Side-chain swaps in a nanobody against a Bacillaceae thioredoxin domain-containing protein

A leucine on the loop just ahead of a pair of cysteines is the landmark of this site on the target, a thioredoxin domain-containing protein from Bacillaceae.

Target sequence: MKEITRSNWDSVIEQSLDKPYFLYLETPLCGTCKMGKKMLEVAVETIRVQKDENIAVGVSNINEMPELASKYGVTSVPCLLILSRGIVMNRIYALQSAGNIYQLMLKSVEKG

Starting nanobody: EVQLVESGGGLVQPGGSLRLSCAASGFVSSLKVMGWFRQAPGQEREFVALIDLSSGDTDYEDSAKGRFTISRDNAKNTVYLQMNSLKPEDTGVYFCAADPSHSTLYTLFKYWGQGTQVTVSS

The predicted pose of the binder on its target:
């Protein structure tokens, strides 16, 4: 999954114009963030293999990009954002399982 | 209730070093994370370094990596920031902050110190 920083942030907006962009917000000291990131990786890979679909997804350390919290209304980490045309459509704090993330991503892409 | 008191700021030449200290008092057993943040005049407060008080794991903002080291002395309830190779752009007020949760965004941390001035100037 691509690391998102200020230097490549424009790519998030650009990729969100035509299809949903999934932005995972974390911090390195957050244990639940580490677990959620693993589940997200599994879900993204499963969709790529089973659906032949490349999910637009990135990961950002919110401590390095604190402006995302106010811009998208994020109150804690981990948080999975679903962006469309640069606008937040969903904020997901409770990822629960790779299976739940898989279904969430499929529903978001299929609506598109 | 937790109080945080910073010390160790001052005036230093470019390339110099400073060591900041943050002493925590009160109900310190509730704390999970402590760190350092800085604010230059006319700018927003920004992340510098964080340390997990249990594991000792750390996180640094990119420009601090290799120059700054955060450390802890749990017996003294004190966290340190060793700042080496200081640059004029490091100038600002350095705040200590702490929180009882690893999941809290640092802008929402519960406890903050009053800050200590660091000035890097020739």
């Amino acid at each position: 999954m691509k690391e998102i920083t200020r230097s490549n942030w424009d790519s998030v907006i650009e990729q969100s114009l035509d299809k949903p962009y999934f932005l995972y917000l974390e911090t390195p000291l957050c244990g639940t963030c580490k677990m959620g990131k693993k589940m997200l990786e599994v879900a993204v890979e499963t969709i790529r293999v089973q659906k032949d679909e490349n999910i637009a997804v990135g990961v950002s350390n919110i401590n390095e990009m604190p402006e995302l919290a106010s811009k998208y209304g994020v109150t804690s980490v981990p948080c999975l954002l679903i962006l469309s045309r640069g606008i937040v459509m969903n904020r997901i704090y409770a990822l629960q399982s790779a299976g739940n993330i898989y279904q969430l991503m499929l529903k978001s892409v299929e609506k598109g | 209730e937790v109080q945080l008191v910073e010390s160790g700021g001052g005036l230093v030449q470019p390339g110099g070093s400073l060591r900041l200290s943050c002493a925590a008092s009160g109900f310190v057993s509730s704390l999970k994370v402590m760190g350092w943040f800085r604010q230059a005049p006319g700018q927003e407060r920004e992340f510098v370094a964080l340390i997990d008080l249990s594991s000792g794991d750390t996180d640094y903002e990119d420009s601090a990596k290799g120059r700054f080291t955060i450390s802890r002395d749990n017996a003294k309830n004190t966290v340190y920031l060793q700042m080496n190779s200081l640059k004029p752009e490091d100038t600002g007020v350095y705040f200590c902050a702490a929180d009882p949760s690893h999941s809290t965004l640092y802008t929402l941390f519960k406890y903050w110190g009053q800050g200590t001035q660091v000035t890097v100037s020739s």

The structures are predicted, and every change in binding is computed rather than measured. Numbering runs sequentially along each chain, with no antibody scheme, making that leucine target Leu29.

1. Leu105Val, in CDR3, ranks better than the starting design and becomes the current lead. Valine keeps leucine's contacts with target Ile62, Thr75 and Ser76 and adds a backbone-to-backbone hydrogen bond with Thr75, against which binder Leu108 now also rests. The shorter side chain probably lets the loop sit closer.

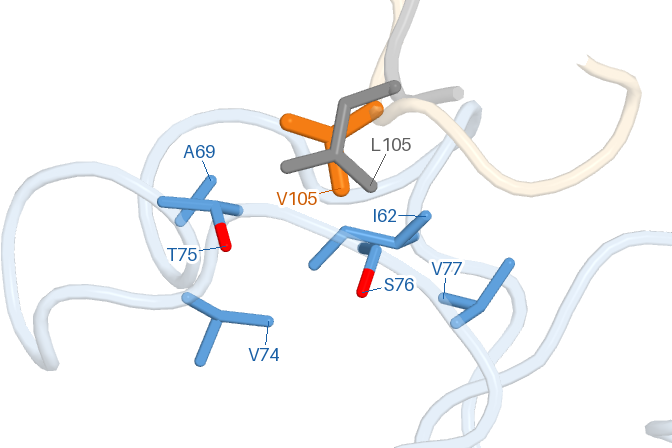
Leu105Val near target Ile62, Thr75 and Ser76, with the old side chain gray, the new one orange and target residues blue. Here and below, any dashes link polar atoms that lie close in one sampled model; the discussion ignores those that don't recur across predictions.

2. Val105Tyr ranks far worse than the current lead. Where valine fits against target Ile62, Thr75 and Ser76, the tyrosine variant has no reliably predicted placement. The ring may simply be too large for that space, and valine stays.

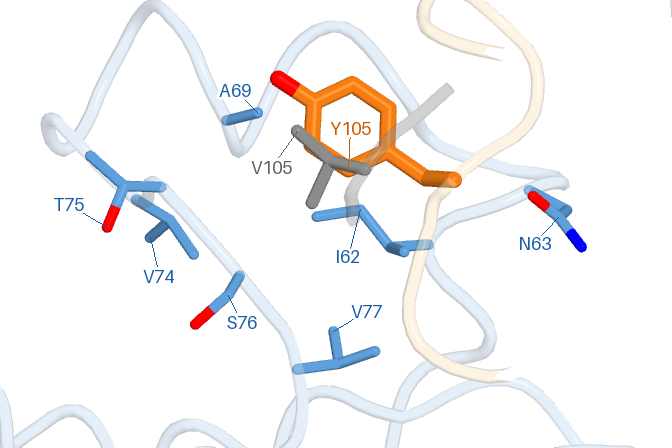
Val105Tyr beside target Ile62, Val74, Thr75 and Ser76.

3. Tyr106Arg, next along CDR3, is computed to be strongly unfavorable. Tyrosine lies against target Asn63 and Pro66, while the arginine complex is too uncertain to interpret. A flexible, charged chain is plausibly a poor substitute for a flat ring here.

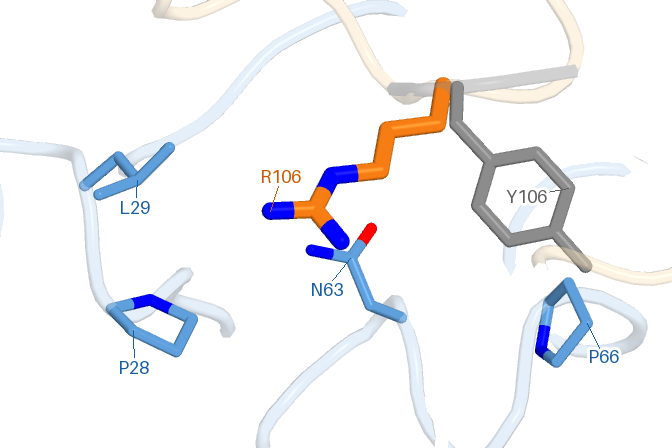
Tyr106Arg with target Asn63 and Pro66.

4. Ser103Gln, also in CDR3, is predicted to bind far better and is carried forward. Both of serine's hydrogen bonds to the backbone of target Val77 persist. Glutamine also packs against Val77 and hydrogen-bonds to target Thr32, suggesting that extra reach helps a polar residue here.

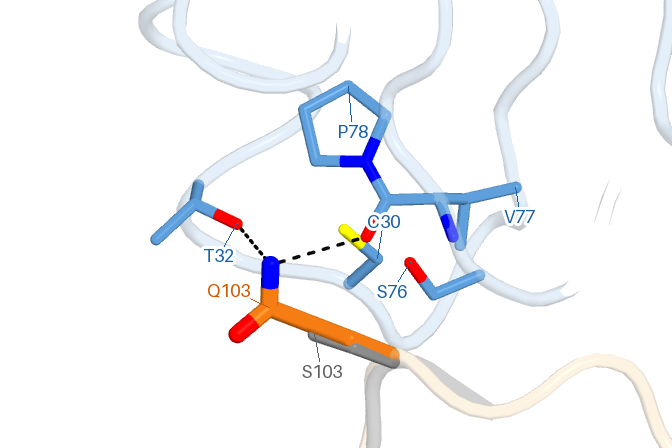
Ser103Gln near target Thr32 and Val77.

5. With Asp59Tyr in CDR2, the design ranks far lower. Tyrosine retains aspartate's contact with target Pro28, reaches Leu29 and hydrogen-bonds to Asn61, and binder Leu50 also meets target Leu29. These added contacts do not explain the drop, and aspartate stays.

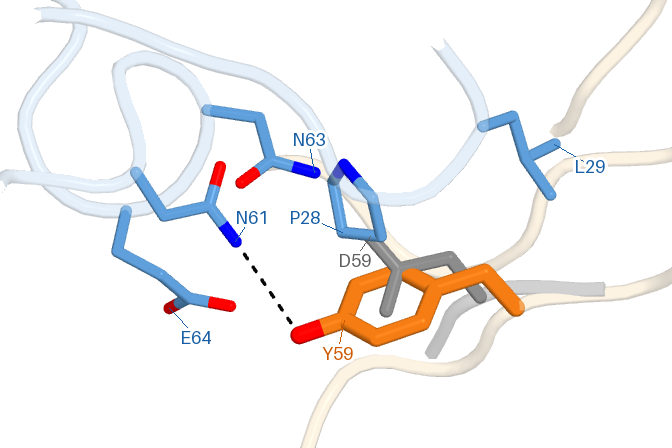
Asp59Tyr beside target Pro28, Leu29 and Asn61.

6. Tyr106Val ranks far worse. Valine still touches target Asn63 but no longer Pro66, and binder Val105 loses target Ile62, although binder Leu50 gains target Leu29. The ring seems both to span this patch and to help seat its neighbor.

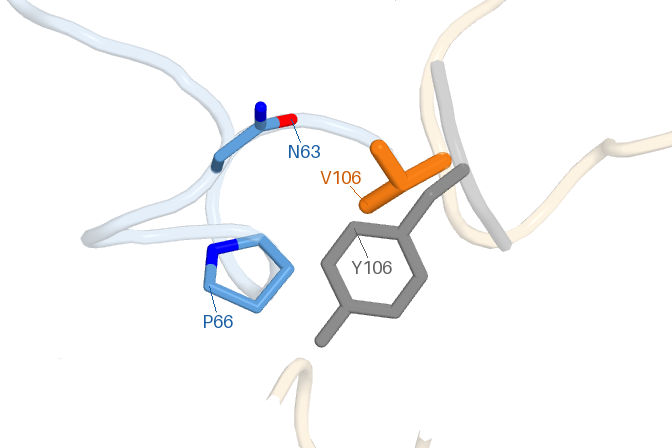
Tyr106Val with target Asn63 and Pro66.

7. The CDR2 swap Asp52Phe is predicted to bind much worse. Aspartate only grazes target Leu29, and the variant yields no trustworthy arrangement, so the cause is unclear. A nearby leucine apparently does not guarantee a home for a bulky hydrophobic group.

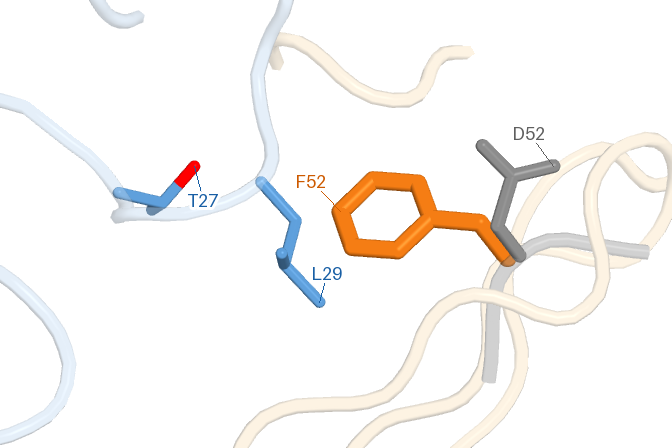
Asp52Phe near target Thr27 and Leu29.

8. Leu50Ile/Asp57Tyr/Gln103Tyr, spanning CDR2 and CDR3, ranks far lower. In the current lead, Leu50 and Asp57 make only marginal contact, whereas Gln103 bonds to target Thr32 and Val77. Losing glutamine is a reasonable suspect, but the new complex is unreliable and no swap is isolated.

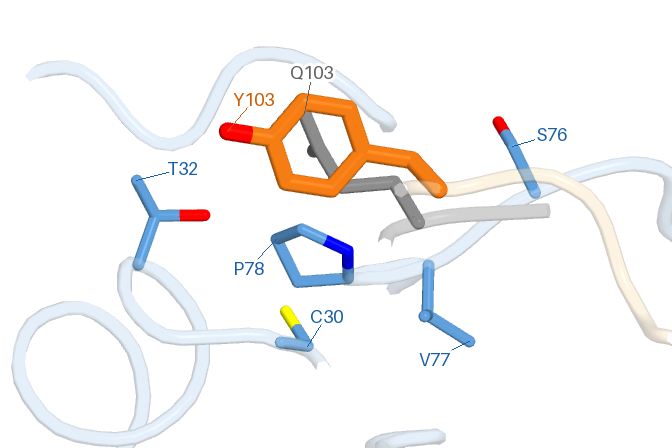
Gln103Tyr beside target Thr32 and Val77.

9. Thr58Tyr, in CDR2, ranks about the same and is not kept. Either residue merely brushes target Leu29, so the larger side chain seems to find nothing more to engage.

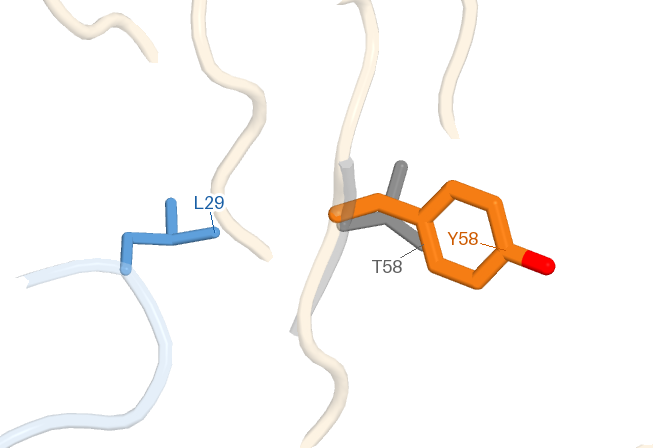
Thr58Tyr with target Leu29.

10. Tyr106Ile is computed to be highly unfavorable. As with valine, target Asn63 stays in contact, Pro66 is lost, binder Val105 parts from target Ile62 and binder Leu50 gains target Leu29. Hydrophobicity alone appears unable to replace a broad aromatic face.

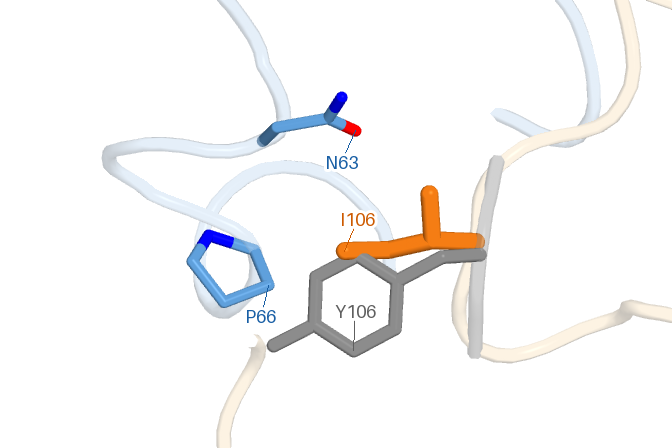
Tyr106Ile near target Asn63 and Pro66.

11. Tyr106Trp ranks higher and joins the current lead. Tryptophan covers target Asn63 and Pro66 as tyrosine does and adds a hydrogen bond to the Asn63 backbone, presumably through its ring NH. Elsewhere, binder Phe47 gains contact with target Glu64, and binder Asp59 hydrogen-bonds to target Asn63.

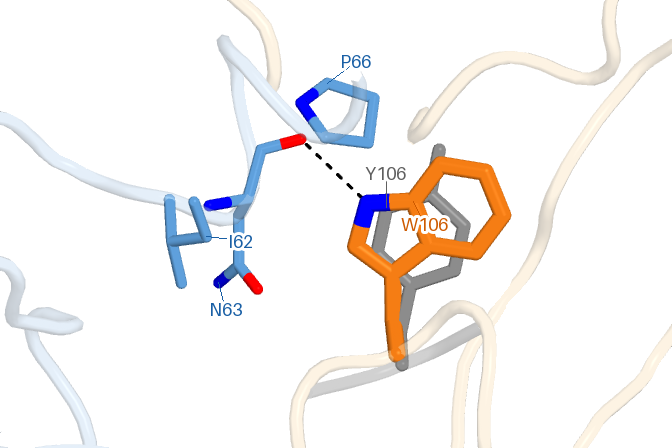
Tyr106Trp beside target Ile62, Asn63 and Pro66.

12. His102Pro, in CDR3, leaves the ranking essentially unchanged, so histidine stays. Both residues only skim the target loop around Leu29. Binder Leu50 gains target Leu29 and binder Asp59 bonds to target Asn61, while a like-charge approach to target Glu64 shifts from binder Glu61 to Asp59, with no evident net benefit.

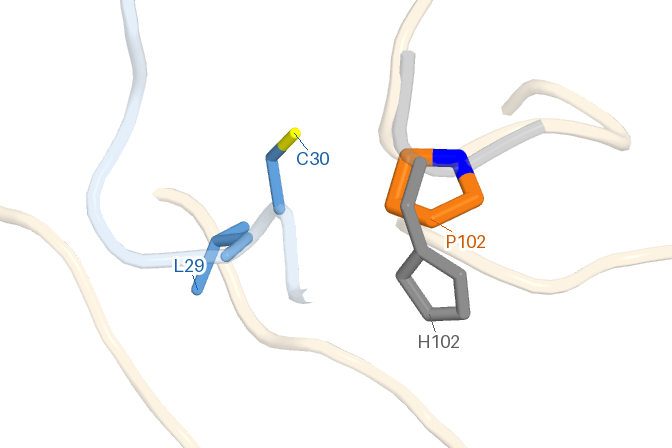
His102Pro with target Leu29 and Cys30.

13. Val33Ile/His102Met/Leu108Tyr is predicted to bind better, and all three swaps are kept. Methionine packs against target Leu29, which histidine hardly reaches. Binder Ile33 in CDR1 remains peripheral, and Tyr108 preserves leucine's contact with target Thr75. Binder Asp59 gains target Leu29 but loses its bond to Asn63. The hydrophobic methionine-leucine pairing is an appealing explanation, though this step cannot assign credit.

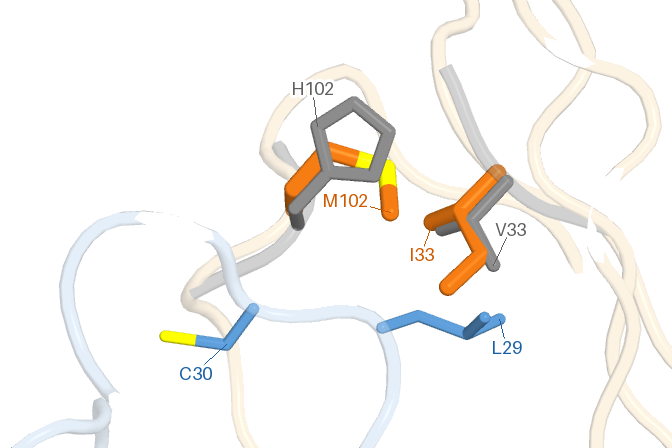
His102Met and Val33Ile near target Leu29 and Cys30.

14. Asp57Leu/Asp59Met/Thr104Leu ranks far worse. Beforehand, Asp59 lies against target Pro28 and Leu29, with Asp57 and CDR3's Thr104 at the fringe. Making all three hydrophobic leaves no dependable model of the complex, so the blame cannot be divided.

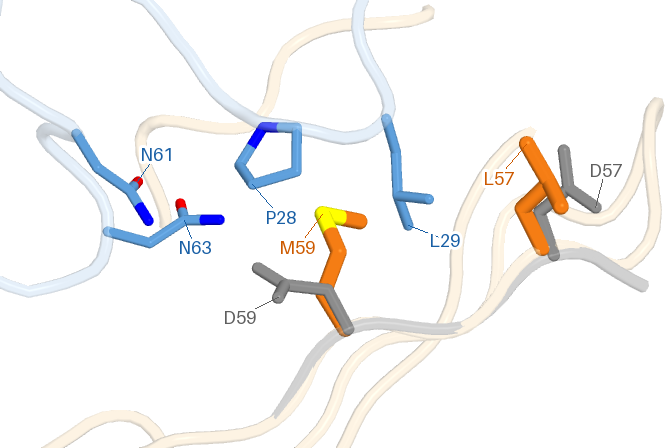
Asp59Met and Asp57Leu, overlaid on the earlier design's pose, near target Pro28, Leu29 and Asn61.

15. Met102His/Gln103Ser/Trp106Tyr restores three starting residues and ranks much lower. Position 102 loses its packing with target Leu29, 103 its packing with Val77, and 106 its hydrogen bond to the Asn63 backbone. A new contact between binder Ile33 and target Leu29 apparently cannot compensate.

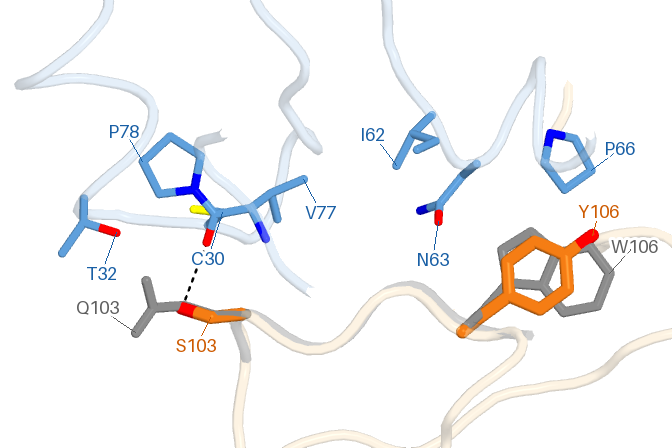
Gln103Ser and Trp106Tyr with target Asn63, Pro66 and Val77.

16. Gln103Leu/Val105Met/Trp106Leu is computed to be very unfavorable. The outgoing residues hydrogen-bond to the target backbone at Val77, Thr75 and Asn63 respectively, and the variant cannot be placed with confidence. Its aliphatic side chains offer neither hydrogen bonds nor a ring, which may be the problem.

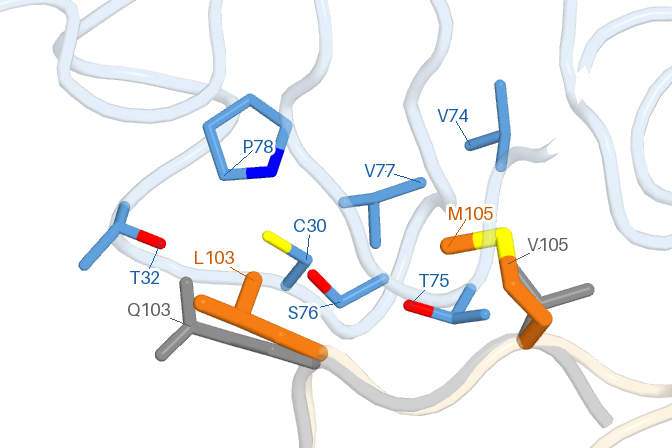
Val105Met and Gln103Leu, overlaid on the earlier design's pose, near target Thr75, Ser76 and Val77.

17. Gln103Ser/Val105Leu/Tyr108Leu is predicted to bind far worse. Serine gives up packing against target Val77, and Leu105 gains target Val74 but loses the backbone bond to Thr75. Position 108 touches target Thr75 either way. The losses mirror the gains in steps 1 and 4, without showing what Tyr108 contributes.

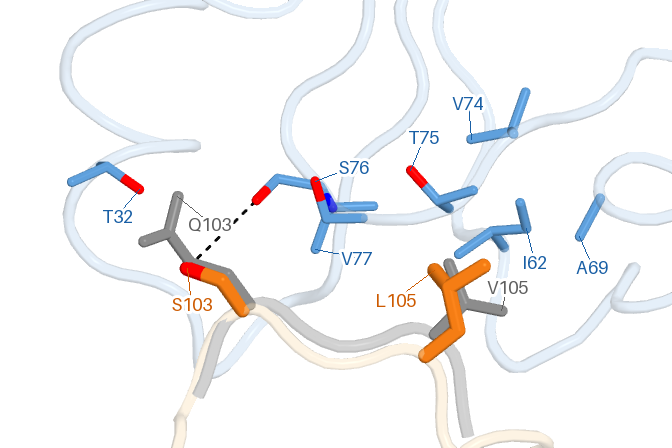
Val105Leu and Gln103Ser beside target Ile62, Thr75 and Val77.

18. Thr107Leu, in CDR3, ranks about level with the current lead and is not adopted. Threonine lightly touches target Pro66 and Ala69, and leucine settles against Pro66, but that extra contact seems to count for little.

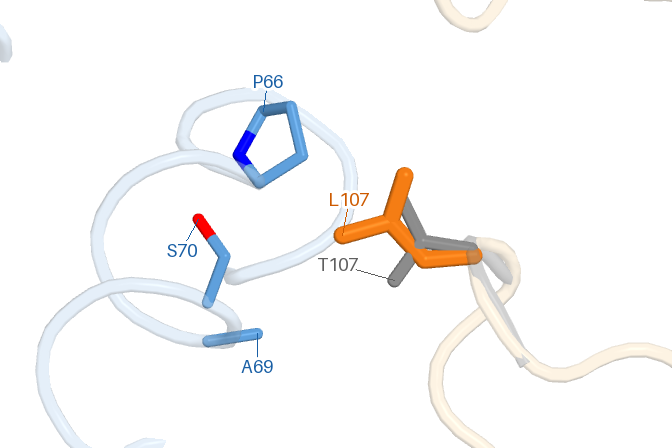
Thr107Leu near target Pro66 and Ala69.

19. Asp57Met makes no appreciable difference to the ranking, and aspartate stays. Methionine turns a glancing touch on target Leu29 into packing, so more coverage of that leucine is not automatically rewarded.

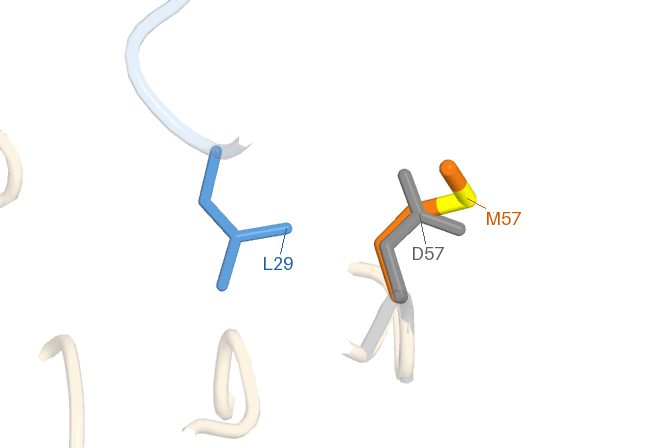
Asp57Met with target Leu29.

The best design overall comes from step 13 and carries Val33Ile/His102Met/Ser103Gln/Leu105Val/Tyr106Trp/Leu108Tyr. It ranks far better than the start, and its interface is confidently predicted.

Final nanobody: EVQLVESGGGLVQPGGSLRLSCAASGFVSSLKIMGWFRQAPGQEREFVALIDLSSGDTDYEDSAKGRFTISRDNAKNTVYLQMNSLKPEDTGVYFCAADPSMQTVWTYFKYWGQGTQVTVSS

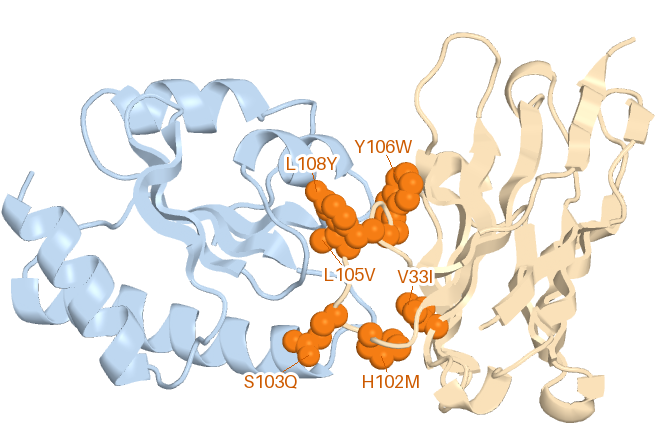
The whole final complex, with the target pale blue, the binder pale orange and side chains that differ from the start as orange spheres.

For this target, the predictions favor a CDR3 that combines close packing with hydrogen bonds to the target backbone. Binder position 103 does best with a long polar glutamine against target Val77, though its bond to Thr32 is absent from the final model. Position 105 favors compact valine, lying against target Ile62 and pairing backbones with Thr75. Position 106 calls for an aromatic ring across target Asn63 and Pro66, preferably tryptophan.

Around that core, binder Met102 meets target Leu29 and Tyr108 meets target Thr75, though their predicted benefit is only seen together with Ile33. Binder Asp59 is worth retaining beside target Pro28, and framework Phe47 rests on target Asn63 and Glu64. The predictions disfavor bulk at 105, aliphatic residues or arginine at 106, and the aromatic swaps at 52 and 59. Extra hydrophobic contact from 57 or 107 brings no computed gain.